Substitutions in a nanobody against a DUF192 domain-containing protein

How does a binder grip a surface where glutamates lie among leucine, isoleucine and proline, much of it in loops? Nonpolar groups favor burial, but a carboxylate stripped of water needs a new polar partner. That was the problem this DUF192 domain-containing protein posed for a nanobody. Every structure and every verdict on binding here came from computation, not measurement.

The target sequence was: MTLTRRQLLKTSLGVSLAASLPLPLLSAWAAENSQATTLPLAIHSREGPHRLDVEVAETTAQRQRGLMGREHLPETRGMLFRFESEQPAGNAFWMYRTLIPLDIAYIDGEGRIVAINTMQPCESEAPRECPTYPAGTAYYSALEVNAGYFAERGIQVGDCVSVPALAGFCRPE

The starting nanobody was: QVQLVESGGALVQPGGSLRLSCAASGFTISGSYMRWYRQAPGKEREWVAGMSGSGSFTSYEDSVKGRFTISRDDARNTVYLQMNSLKPEDTAVYYCNVFKKRNYWGQGTQVTVSS

Here is the predicted structure of the unmutated complex.
């Protein structure tokens, strides 16, 4: 079974989670469709740490929306997709309604990058016409950034990702 | 090999207009996500505008929306940035960008807006 960012017919709405961070550190709005907050994230490569501020997609609705409709993503911003359970190797991301080219890193339960893909925008109105980009190995989370980000910084499979606020990632020491 | 060459930068007075060109070679701009960036002295490069590969979608940074227009001519393999109502804060080196397995940049064209 392949799981992707494919849109379920509609976000069923529900009330989205408010941002979990306390007000003094990051402003969290109680607005409907709670906006994801950003968390600091670092990728540790041979060339040193590479810091990002990431939005976190943890609910089904947040993961399905992903970066759809974004006209621009700042170079030090990304989106971290988290899942409740290990995702099989065949579960893939896609670029349906995603307007900008992106890189994706698939991350295992210990915070190691296990696969990297570069993904092109898909402008088709027919979801079946959008290619998918599978991990090819099991993973627990995925990180999307601007296309070219990983190669330009020498980030490779095996590199360690730390997210101090979350479990299941590499520790800074 | 992929090459981008920007031209059309000049000195203009506030309120003036310029049209920048980005001549592409080594690939076809049709089907490519083309972008304009700019970099003012002492600042980081910032995104200005983008056009989807089909040309059906264009997007702009908030401070230029309504004043700048990205367009292209597929027959000439050239992307344009029409800049109207120019302000001193638009002063920068303007770069064209494409991603084809890696990011490619031109050498830039200088736009200076001063009274």
């Amino acid at each position: 079974m392949t799981l992707t960012r494919r849109q379920l017919l509609k976000t069923s709405l529900g009330v989205s989670l408010a941002a979990s961070l306390p007000l003094p550190l990051l402003s969290a709005w109680a607005a409907e469709n709670s906006q994801a907050t950003t968390l600091p994230l670092a990728i540790h490569s041979r060339e040193g740490p590479h810091r990002l501020d990431v939005e976190v997609a943890e609910t089904t609705a947040q993961r399905q929306r992903g970066l759809m409709g974004r006209e621009h993503l700042p170079e030090t911003r990304g989106m971290l997709f988290r899942f409740e359970s290990e995702q099989p190797a065949g579960n893939a991301f896609w670029m349906y309604r995603t307007l900008i080219p992106l890189d994706i890193a698939y991350i295992d339960g210990e915070g190691r990058i296990v696969a990297i893909n570069t993904m092109q925008p898909c402008e088709s109105e027919a979801p079946r016409e959008c290619p998918t980009y599978p991990a090819g190995t099991a993973y627990y989370s995925a990180l999307e950034v601007n296309a070219g980000y990983f190669a330009e910084r020498g980030i490779q499979v095996g590199d360690c990702v730390s997210v101090p606020a979350l479990a299941g990632f590499c520790r800074p020491e | 090999q992929v090459q981008l060459v920007e031209s059309g930068g000049a000195l203009v007075q506030p309120g003036g207009s310029l049209r920048l060109s980005c001549a592409a070679s080594g690939f076809t701009i049709s089907g490519s996500y083309m972008r304009w960036y700019r970099q003012a002295p002492g600042k980081e490069r910032e995104w200005v505008a983008g056009m989807s590969g089909s040309g059906s979608f264009t997007s702009y940074e908030d401070s230029v929306k309504g004043r700048f227009t990205i367009s292209r001519d597929d027959a000439r393999n050239t992307v344009y940035l029409q800049m109207n109502s120019l302000k001193p804060e638009d002063t920068a080196v303007y770069y064209c960008n494409v991603f084809k397995k890696r990011n490619y940049w031109g050498q830039g064209t200088q736009v200076t807006v001063s009274s």

Residues were numbered sequentially along each chain, not by an antibody scheme. Each variant was built on, and compared with, the best design so far, called the parent sequence.

1. According to the prediction, Y33M in CDR1, with S54A and S59T in CDR2, made the binder worse at holding the target. The substitutions removed a ring and two hydroxyls and added a branch. Neither this variant nor the starting design had a reliable placement on the target, so contacts offered no explanation.

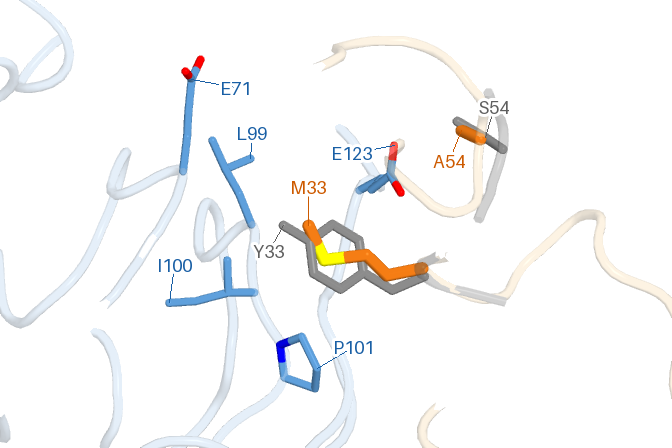
Y33M and S54A near the target's Glu71, Leu99, Ile100, Pro101 and Glu123, with old side chains gray, new ones orange and target residues blue. In every panel, a dashed line is a polar contact in that particular model; the text counts only contacts that most of the models share.

2. When S52R in CDR2 and N103L in CDR3 were introduced, predicted binding weakened. One added a positive charge and the other traded an amide for hydrocarbon, but the placement remained uncertain.

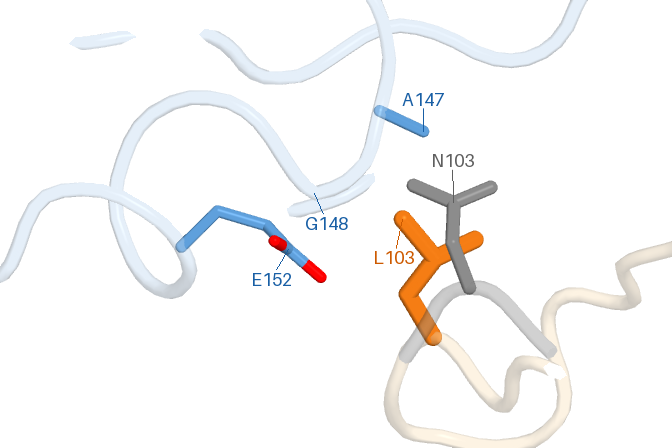
N103L beside the target's Ala147, Gly148 and Glu152.

3. Next came Y33D with F99Q, and this binder was predicted to bind more weakly than the parent sequence. Aromatic rings in CDR1 and CDR3 gave way to smaller polar groups, again without a trustworthy complex to interpret.

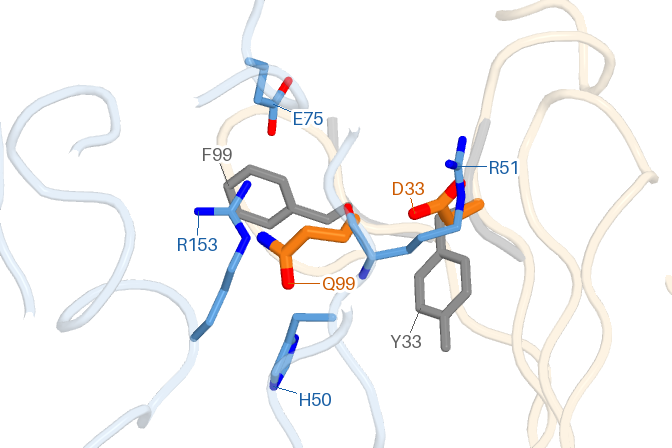
Y33D and F99Q, with the old binder overlaid on the new pose, near the target's His50, Arg51, Glu75 and Arg153.

4. For F99Y alone, computed binding was weaker than that of the parent sequence. The CDR3 ring gained only a hydroxyl, and no dependable contacts showed why that mattered.

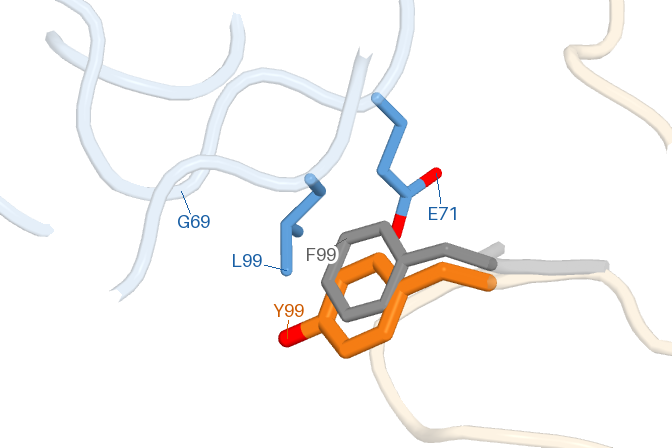
F99Y, with the old binder overlaid on the new pose, near the target's Gly69, Glu71 and Leu99.

5. After S54L and S59E, the binder was expected to bind more loosely. Two CDR2 serines became a hydrophobe and an acid, with no settled position on the target emerging. The starting design remained the parent sequence.

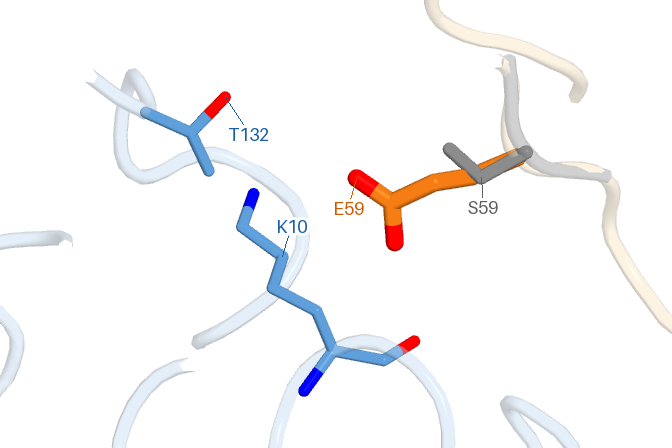
S59E, with the old binder overlaid on the new pose, near the target's Lys10 and Thr132.

6. The M34A variant's predicted affinity rose far above that of the parent sequence. A credible complex appeared, yet Ala34 in CDR1 made no lasting contact with the target. This position usually faces a nanobody's core, so shortening it may have repositioned neighboring residues. M34A was carried forward.

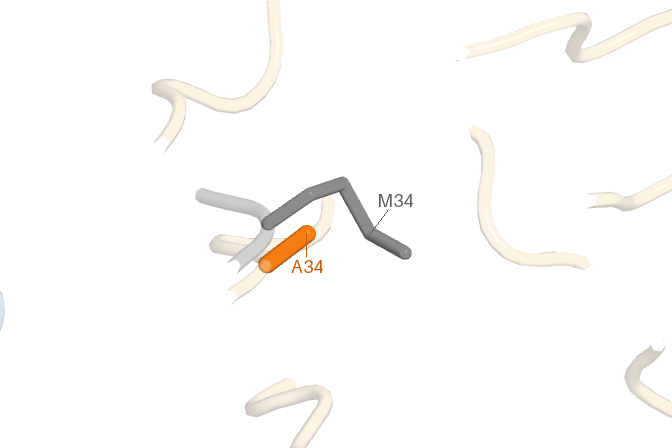
M34A, with no target residue near enough to draw.

7. According to the prediction, R35E, F57Y and S59R together made the binder much worse at holding the target. In CDR1, Arg35 had grazed the target's Ile100, Pro101 and Asn146. In CDR2, Phe57 had rested against the target's Glu71 and Leu99, and Ser59 against Glu71. The variant lost its reliable placement. Reversing the charge at 35 near an acidic surface was a plausible cause, but no substitution could be singled out.

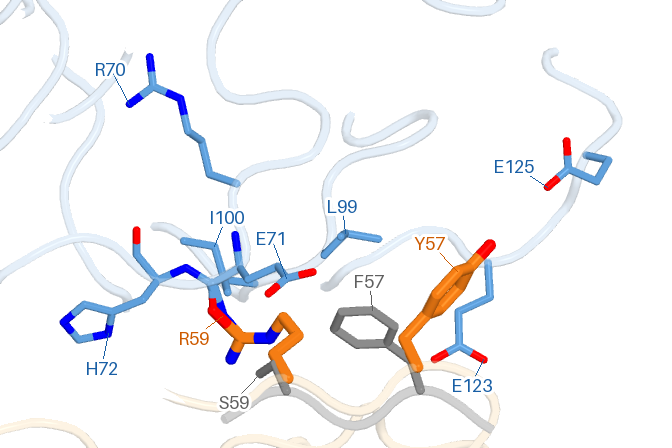
F57Y and S59R among the target's Arg70, Glu71, His72, Leu99 and Glu123.

8. With S52I and F57G introduced into CDR2, modelled binding improved. Ser52 had only brushed the target's Glu123, whereas Ile52 lay against its Glu71 and Leu99, taking over the partners that Gly57 gave up. The binder's Gly53 gained a backbone-to-backbone hydrogen bond with Leu99, and its Tyr37 met the target's Glu75. The binder's Tyr33 exchanged the target's Ile100 for Pro121, while its Ser56 lost a hydrogen bond to Glu123. Replacing a ring with a compact hydrophobe elsewhere in the loop perhaps let the backbones approach. Both substitutions were kept.

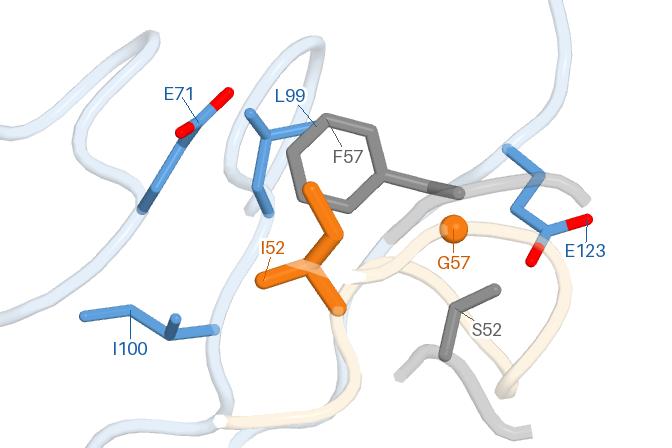
S52I and F57G beside the target's Glu71, Leu99, Ile100 and Glu123.

9. The variant combining Y33T, R35T and I52L was predicted to bind far more weakly than the parent sequence. Tyr33 had covered the target's Pro101 and Pro121, Arg35 had skimmed Pro101, and Ile52 had met Glu71 and Leu99. Afterward, no placement was dependable. Aromatic faces suit proline rings, so losing the tyrosine may have hurt, although the other substitutions could also have been responsible.

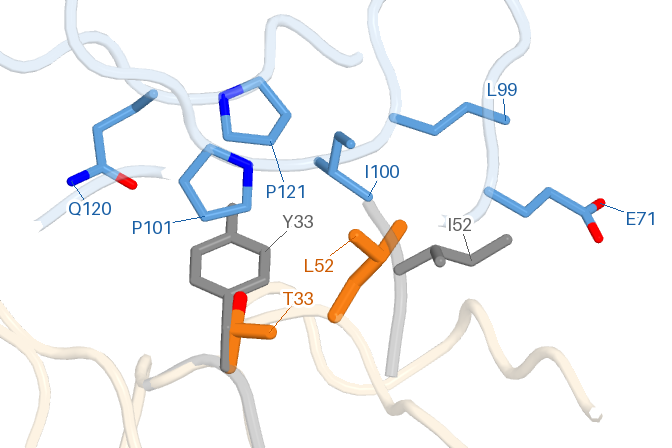
I52L and Y33T, overlaid on the earlier design's pose, near the target's Glu71, Leu99, Pro101 and Pro121.

10. For G55K in CDR2, computed binding was about on par with that of the parent sequence. Neither glycine nor lysine engaged the target consistently, although the binder's Trp105 gained contact with the target's Glu75. The parent sequence was retained.

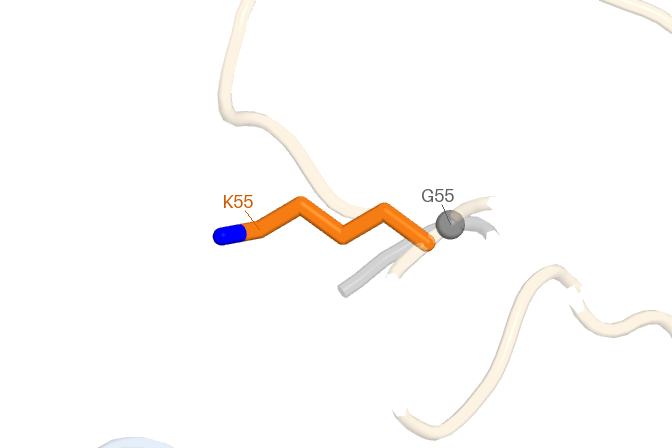
G55K, with no target residue within drawing range.

11. After S54T, G55K and S56G, the binder was expected to bind more tightly. Ser54 had made a backbone hydrogen bond to the target's Glu123. Thr54 kept it, added another hydrogen bond to Glu123 and leaned on the target's Pro121, consistent with its having both a hydroxyl and a methyl. Lys55 now lay against Glu123 and formed a backbone hydrogen bond to it, while position 56 remained free of steady contacts. Since G55K alone had changed little, its neighbors probably helped arrange the loop around this glutamate. All three were carried forward.

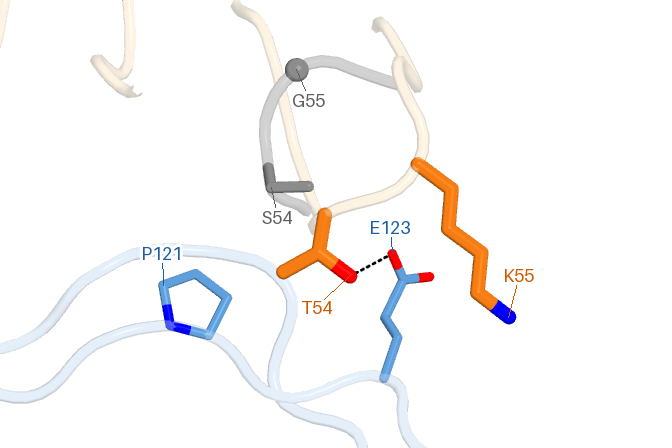
S54T and G55K beside the target's Pro121 and Glu123.

12. The Y33R variant's predicted affinity sank far below that of the parent sequence. The CDR1 tyrosine had spanned the target's Pro101 and Pro121, and with arginine the complex became uncertain. A flexible, charged chain was presumably a poor replacement for a ring against two prolines.

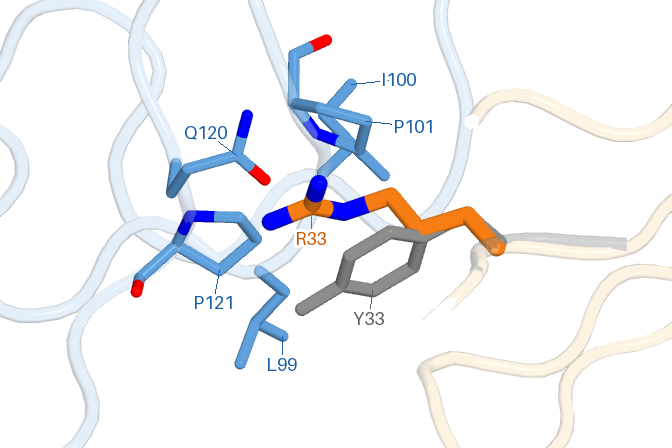
Y33R, overlaid on the earlier design's pose, near the target's Leu99, Ile100, Pro101, Gln120 and Pro121.

13. According to the prediction, R35T made the binder much worse at holding the target. Arg35 had only grazed the target's Asn146, and Thr35 made no steady contact. In CDR2, Thr54 came to rest against the target's Glu123 but lost its backbone hydrogen bond to it, and Lys55 let go of it altogether. The arginine's own slight contact hardly explained this, so its length or charge may have mattered indirectly.

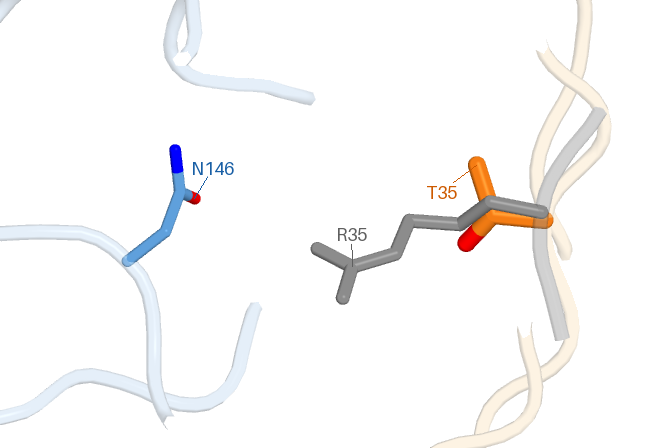
R35T near the target's Asn146.

14. When F99Y and N103A were introduced into CDR3, predicted binding weakened sharply. Tyr99 kept the phenylalanine's contacts with the target's Pro101, Thr118 and Ala147, and added Gly148. Asn103 had hydrogen-bonded to the target's Ala147 backbone and Glu152, but alanine, lacking an amide, only skimmed that patch. The binder's Lys55 also left the target's Glu123, while its Trp105 gained contact with Glu75. The lost hydrogen bonds were a likely cause, though F99Y alone had also fared worse earlier.

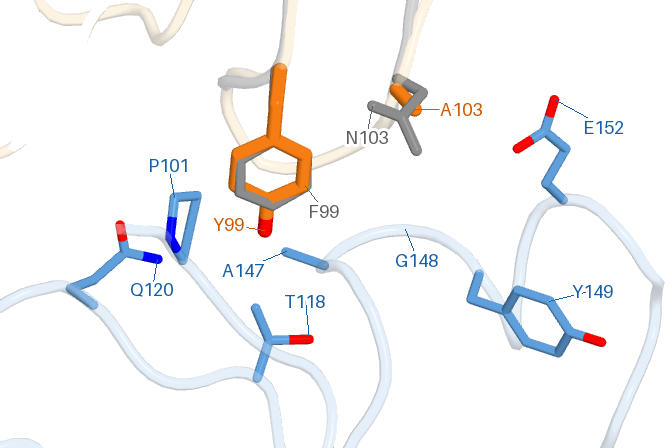
F99Y and N103A beside the target's Pro101, Thr118, Ala147, Gly148 and Glu152.

15. With I52R, the binder was predicted to bind far more weakly than the parent sequence. Arg52 still touched the target's Leu99 but lost Glu71, forming no salt bridge despite its charge. The binder's Gly53 lost its backbone bond with Leu99, and its Thr54 lost both the target's Pro121 and the backbone bond to Glu123. The longer, charged side chain apparently unseated CDR2.

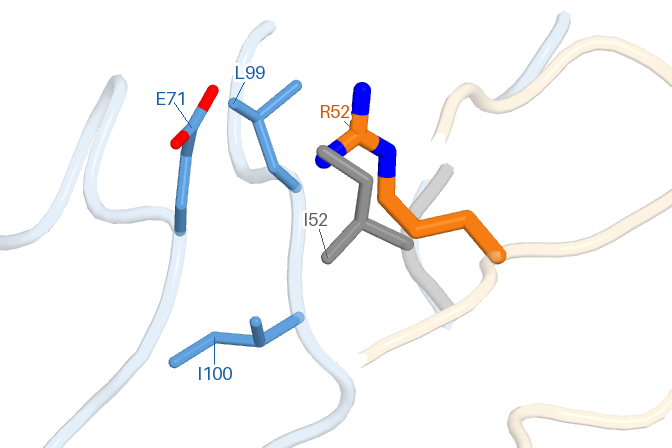
I52R beside the target's Glu71, Leu99 and Ile100.

The best design was variant 11, carrying M34A, S52I, S54T, G55K, S56G and F57G. It had a confidently modelled interface and far better predicted binding than the start.

Its sequence was: QVQLVESGGALVQPGGSLRLSCAASGFTISGSYARWYRQAPGKEREWVAGMIGTKGGTSYEDSVKGRFTISRDDARNTVYLQMNSLKPEDTAVYYCNVFKKRNYWGQGTQVTVSS

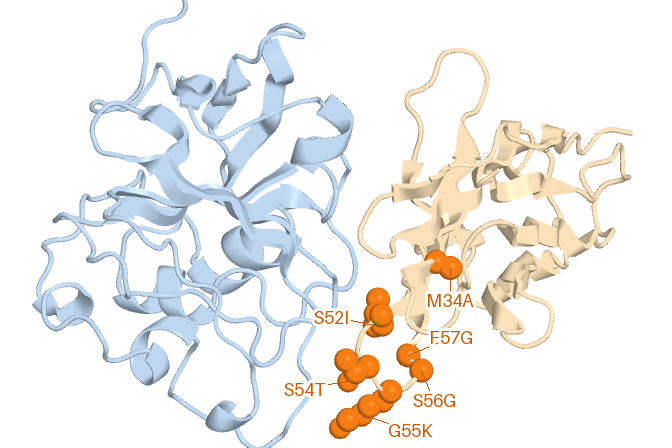
The final complex, with the target pale blue, the binder pale orange and side chains differing from the start as orange spheres.

What, then, did this target want? The predictions favored shaped nonpolar contacts flanked by hydrogen bonds. The binder's aromatic Tyr33 covered the target's Pro101 and Pro121, its Phe99 met Pro101, Thr118 and Ala147, and its branched Ile52 sat against Glu71 and Leu99, beside Gly53's backbone bond.

The target's glutamates took polar partners from the binder: Thr54 and the Lys55 backbone for Glu123, Ser59 for Glu71, Asn103 and Trp105 for Glu152, and a salt bridge from Arg45 for Glu75. The framework's Tyr37 and Trp47 also lay against the target's Glu75 and His72, respectively, although no framework position was varied.

Finally, the predictions favored alanine at binder position 34 and arginine at 35, despite their scant contacts. They argued against arginine at 33 or 52, threonine at 35 and, less cleanly, tyrosine at 99 or loss of the amide at 103.